Designing a minibinder for a cyanobacterial endonuclease domain protein

The target is a restriction endonuclease domain-containing protein from Cyanophyceae, and the sequence used here may be just one domain of it.

Target sequence: MLEPFTSRLMTEAELESISNVWRGDLPIPEITLDPILDQSFAVNLAGYGSIYFLSLLDNAPPDRKSAFSHWLIEADRVRWELPISDEVTPTTYIPHSLDAVVFTELNFDGLGDIYTIASYVTGVGQTGAIPFPVVTLYVQQEDGSFVILEAESLEISSFGLTTVAEVEDVLRGEMNFLP

The binding site centres on the target's helical residues E150 to F159. Around them lie the strand residues F132 and P133, the loop residues E87 and Y93, and another helical residue, E174. The site thus offers both hydrophobic surface and negative charge. The binder is a helical protein of 76 residues.

Starting binder: MSQSERDAERILDRMEELYGEAKRRALEAGASDDAAIRAGVDAVIDDSIESYGKPEQLRQAHFRGVREFFRQLRQQ

No experiment stands behind the structures or binding outcomes here; all are computed predictions. Each variant is compared with the parent, the best design so far, and all replacements are in the binder.

Problem: What is the predicted binding consequence of S4T/I45M?

Solution: Greatly enhanced binding is predicted, and this variant becomes the parent. On binder helix 2, I45 rests against the target's L154, whereas M45 reaches F132, S157 and S158. The binder's V41 takes up L154, and its S48 gains a hydrogen bond to the S158 backbone, though its Y52 loses touch with G160. Position 4, on helix 1, has no steady contact either way. Flexible methionine is the likelier cause, but it is not tested alone.

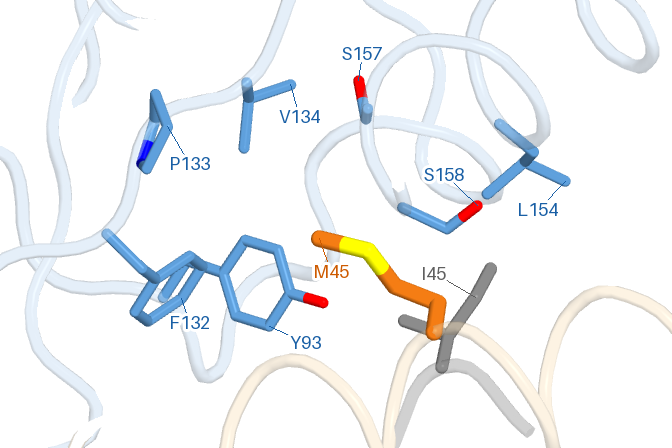
I45M near target F132, L154, S157 and S158, with the old side chain gray, the new one orange and target residues blue. Dashes in these pictures mark polar contacts in a single prediction; only those that persist from model to model count as bonds in the text.

Problem: Is D42A/R67A/F70P a predicted gain or loss for binding?

Solution: Seemingly a large loss, with no reliable placement on the target. In the parent, D42 only grazes the target, but on helix 3, R67 forms a salt bridge with the target's E174 and F70 lies against E155 and F159. Alanine removes the charge, while proline removes the aromatic ring and tends to disrupt helices. Either could be responsible.

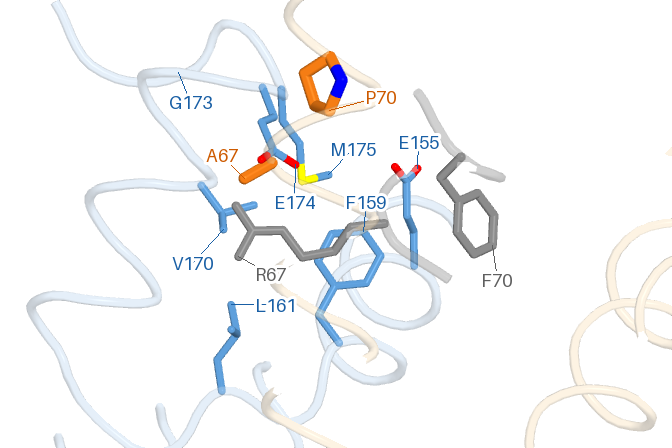
F70P and R67A overlaid on the parent's pose, near target E155, F159 and E174.

Problem: In what direction, if any, would I49V/R74I move predicted binding?

Solution: Sharply downward, leaving the binding mode uncertain. The parent's I49 sits against the target's Y93 and F132, and its R74 pairs with E155 while hydrogen bonding to the E174 backbone. Valine has less reach, and an isoleucine side chain can make neither polar interaction, so both replacements may cost something.

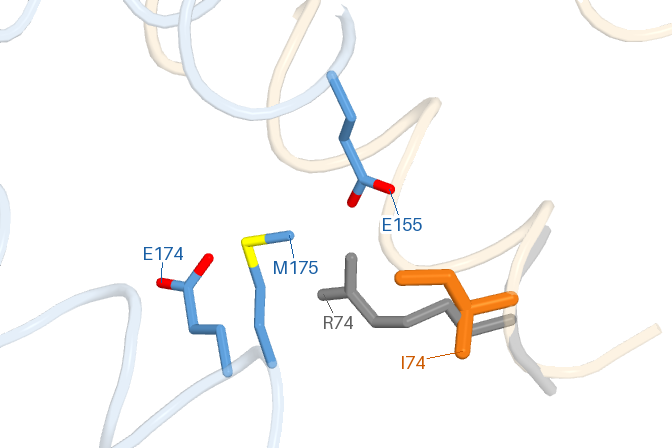
R74I overlaid on the parent's pose, near target E155, E174 and M175.

Problem: After M45H/V66M, is the binder expected to bind more or less avidly?

Solution: Much less avidly, it seems. H45 keeps the target's S157 and S158 but trades F132 for L154, while M66, on helix 3, touches S158 and F159 as valine does. The binder's Y52 gains hydrogen bonds to the target backbone, but F63 loses S158 and G160, and R67 loses its bridge to E174. A rigid, polar histidine may fit poorly, or the longer M66 may nudge helix 3.

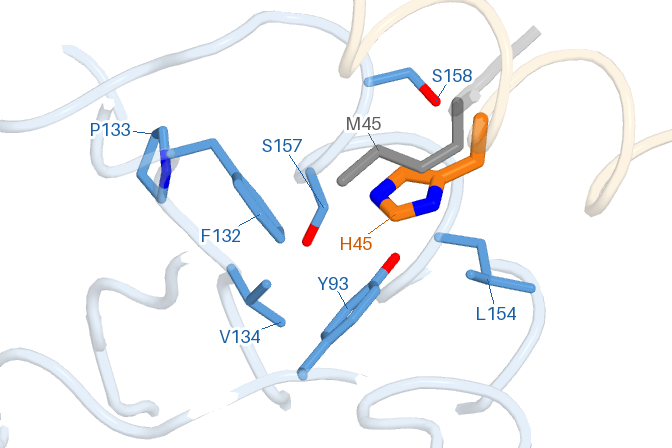
M45H near target F132, L154, S157 and S158.

Problem: How does V41A affect predicted binding?

Solution: Binding is predicted to be greatly reduced, and no dependable pose emerges. The parent's V41, on helix 2, leans on the target's L154. Alanine offers less hydrophobic surface, and this parent may rely on that contact.

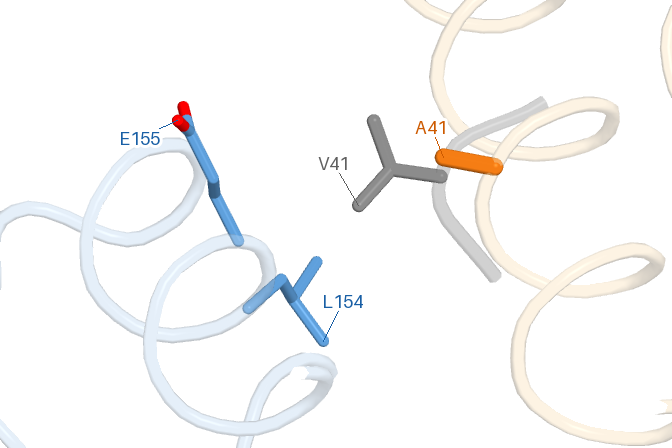
V41A overlaid on the parent's pose, near target L154 and E155.

Problem: Does R38E/V41W/I49L look like a gain or a loss in the predictions?

Solution: A large loss, with no convincing docked arrangement. The parent's R38, on helix 2, forms a salt bridge with the target's E150, which glutamate would be expected to repel. Tryptophan may crowd L154, and leucine changes the shape presented to Y93 and F132. Their effects cannot be separated.

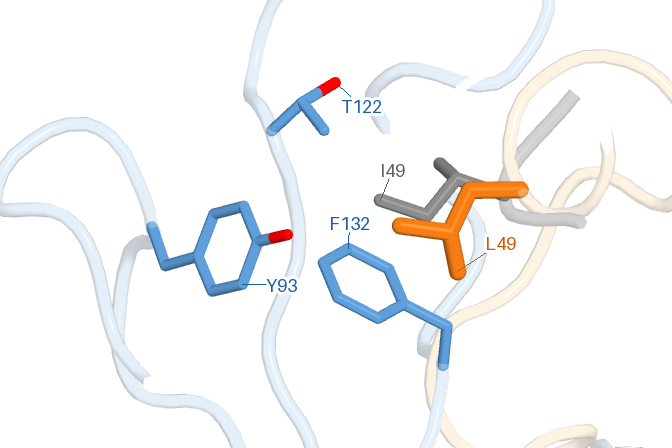
I49L overlaid on the parent's pose, near target Y93, T122 and F132.

Problem: Which way, if any, would Y52I/F63Y move computed binding?

Solution: Steeply downward, and the binder finds no settled position. The parent's Y52, on helix 2, covers the target's I130, F132 and P133, while F63, on helix 3, lies along S158, F159 and G160. Isoleucine lacks tyrosine's broad ring, and a new hydroxyl at 63 may be awkward so near the target backbone.

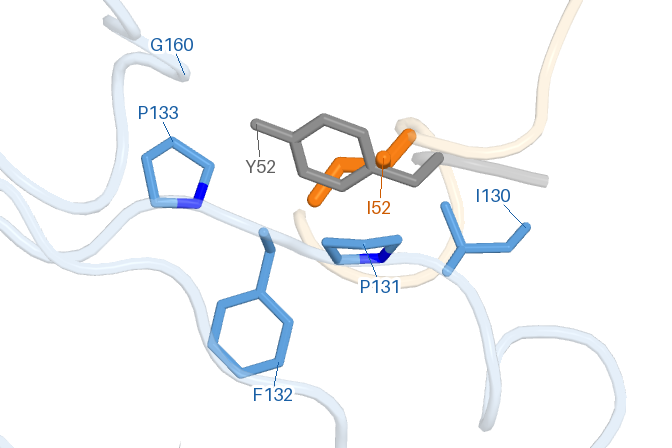
Y52I overlaid on the parent's pose, near target I130, F132 and P133.

Problem: With D42L/F63K, is binding predicted to be more or less avid?

Solution: Less avid, it seems. L42 only brushes the target's E87 and L154, just as aspartate does. K63 loses S158 and scarcely reaches F159 and G160, although the binder's R67 settles against E174. Putting a charged chain in place of a ring on this uncharged patch is the likelier cause.

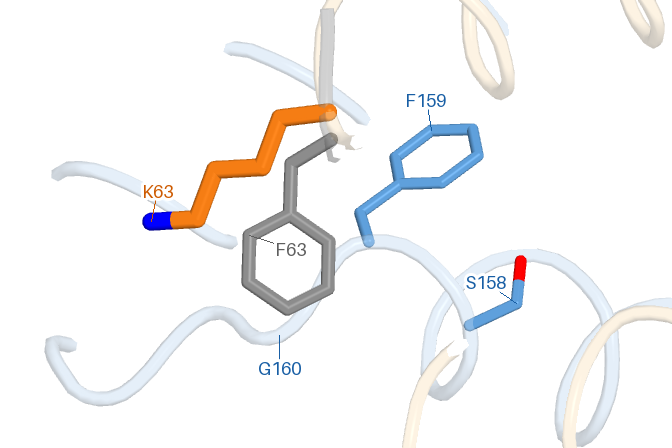
F63K near target S158, F159 and G160.

Problem: What is the modelled consequence of Y52F/R67H for binding?

Solution: Greatly reduced binding is predicted, with no trustworthy pose. F52 keeps the ring that faces the target's I130, F132 and P133 but drops the hydroxyl. Histidine is shorter than arginine and mostly neutral, so it probably cannot maintain the bridge to E174. That suggests a role for position 67 without clearing position 52.

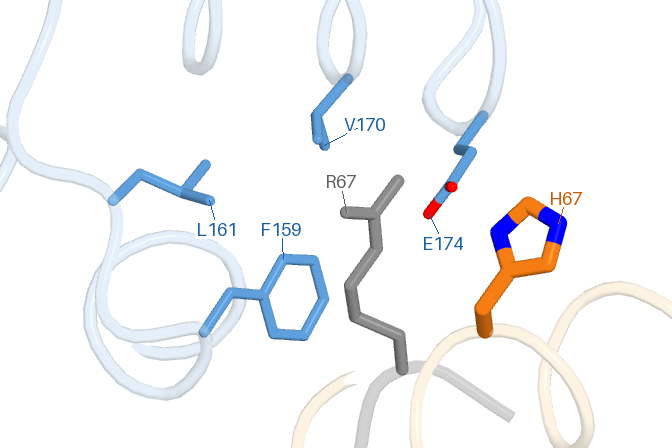
R67H overlaid on the parent's pose, near target F159, L161, V170 and E174.

Problem: Is V44Y/F70M a computed gain or loss?

Solution: Seemingly a large loss, and where the binder sits becomes unclear. The parent's V44, on helix 2, makes only glancing contact with the target's S158, and tyrosine may be too bulky there. M70 stays hydrophobic but lacks the flat ring that F70 lays against E155 and F159.

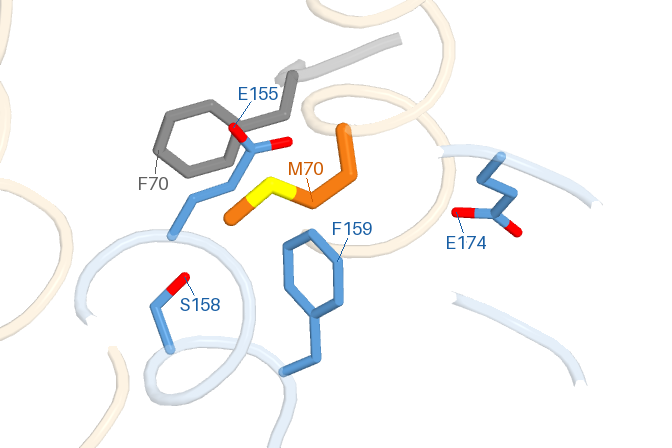
F70M overlaid on the parent's pose, near target E155, S158, F159 and E174.

Problem: In what direction, if any, would D42R shift predicted binding?

Solution: Upward, and this variant becomes the parent. Where D42 hardly meets the target, R42 hydrogen bonds to the E87 backbone and to Y93, and lies against L154. The binder's R38 also gains contact with A151, and M45 with L154. Arginine apparently has the reach and hydrogen bond donors that aspartate and leucine lack, and its charge suits the acidic surroundings.

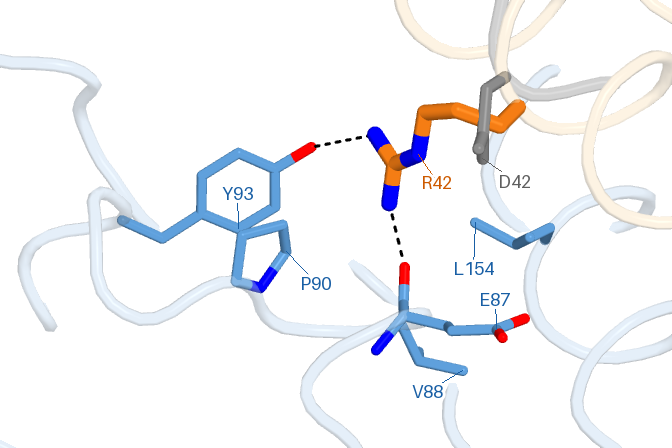
D42R near target E87, Y93 and L154.

Problem: After K54Y, should we expect more or less avid binding?

Solution: Apparently neither; predicted binding is about the same, and the parent stays. Position 54 lies in a binder loop, where neither lysine nor tyrosine makes steady contact with the target.

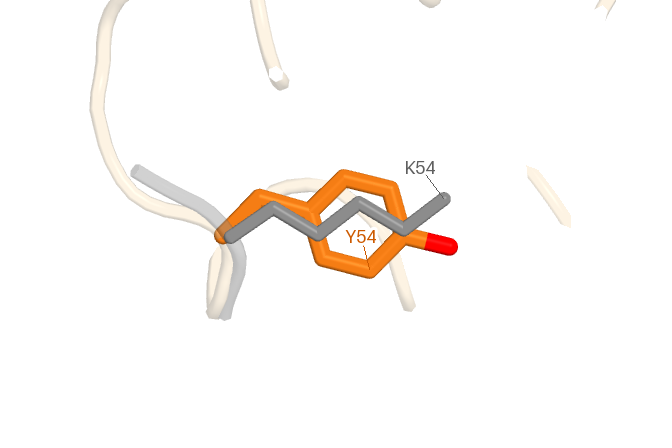
K54Y, with no target residue close enough to be drawn.

Problem: What does R38N/R67Q/F70L do to predicted binding?

Solution: Greatly reduced binding is expected, and the complex cannot be modelled with confidence. In this parent, R38 bridges to the target's E87 and E150, and R67 to E174. Neutral amides cannot form salt bridges, and L70 gives up the ring beside F159. Any of these changes could contribute.

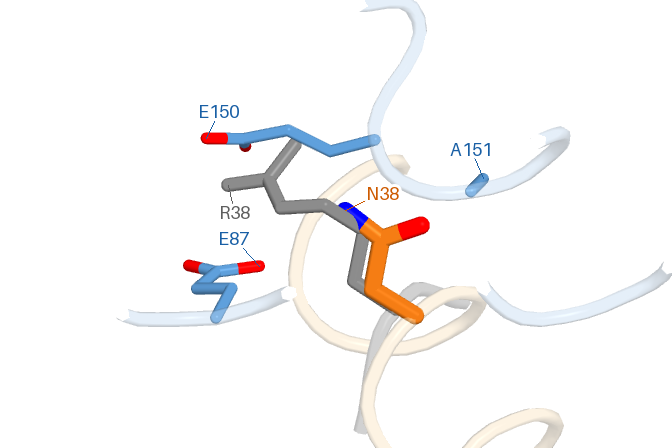
R38N overlaid on the parent's pose, near target E87, E150 and A151.

Problem: Would R42M/F63Y/F70L be a predicted gain or loss?

Solution: Seemingly a large loss. The binder shifts on the target, and none of the new side chains holds a steady contact. The hydrogen bonds from position 42 to the target's E87 and Y93 vanish, as does the aromatic packing around F159. The binder's M45 also leaves S158, and R67 loses its bridge to E174. With both helices altered, no single replacement can be blamed.

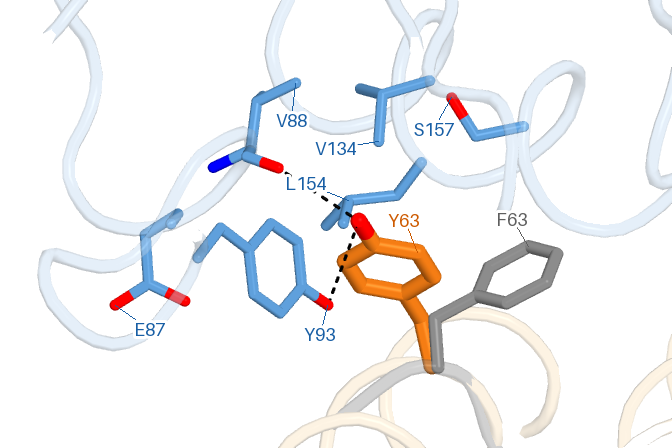
F63Y with the parent overlaid on the variant's pose, near target E87, V88, Y93, V134, L154 and S157.

Problem: Which way, if any, would D33E/V41A/A61L move modelled binding?

Solution: Upward, and this variant becomes the parent. A41 keeps the target's L154 but gives up E155, and the binder's R38 now lies against E150. Positions 33, on helix 2, and 61, on helix 3, have no steady target contact before or after. The contacts do not readily explain the gain. V41A alone was strongly unfavorable earlier; perhaps R42 and M45, now both touching L154, make valine dispensable, or E33 and L61 help indirectly.

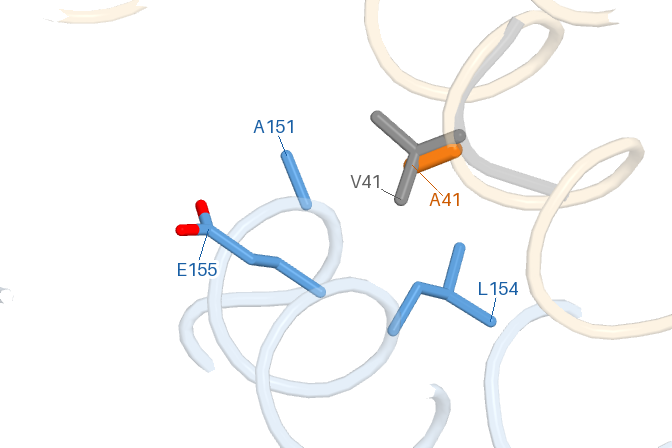
V41A near target A151, L154 and E155.

This last variant is the best overall, with predicted binding far better than the starting design's and a confidently modelled interface. It carries S4T/D33E/V41A/D42R/I45M/A61L.

Final binder: MSQTERDAERILDRMEELYGEAKRRALEAGASEDAAIRAGARAVMDDSIESYGKPEQLRQLHFRGVREFFRQLRQQ

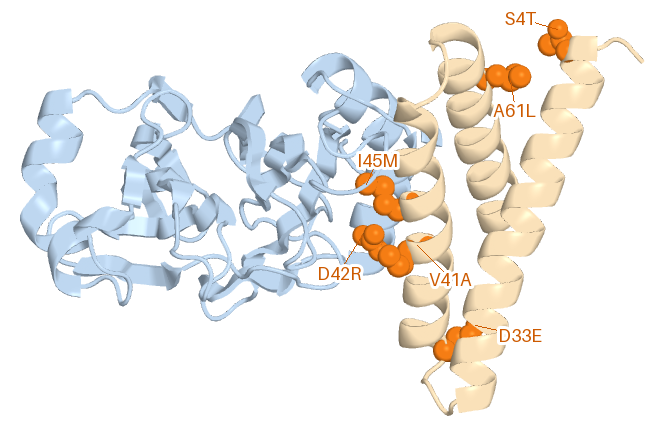
The whole final complex, with the target pale blue, the binder pale orange and side chains that differ from the start as orange spheres.

The predictions favor a hydrophobic centre on the binder. On helix 2, methionine at 45 spans the target's F132, L154, S157 and S158, isoleucine at 49 meets Y93 and F132, and tyrosine at 52 covers I130, F132 and P133. Serine at 48 hydrogen bonds to the S158 backbone. On helix 3, F63, V66 and F70 gather around the target's F159. Position 41 suits a small hydrophobic residue, though alanine succeeds only alongside other replacements.

Around this centre, the predictions favor arginines: binder R38 for the target's E87 and E150, R42 for the E87 backbone and Y93, R67 and R71 for E174, and R74 for E155. They disfavor variants that remove or reverse these charges, replace the aromatic residues, add bulk at 41 or 44, or put proline in helix 3. Most of those warnings come from combined replacements, so they are less certain for any one position.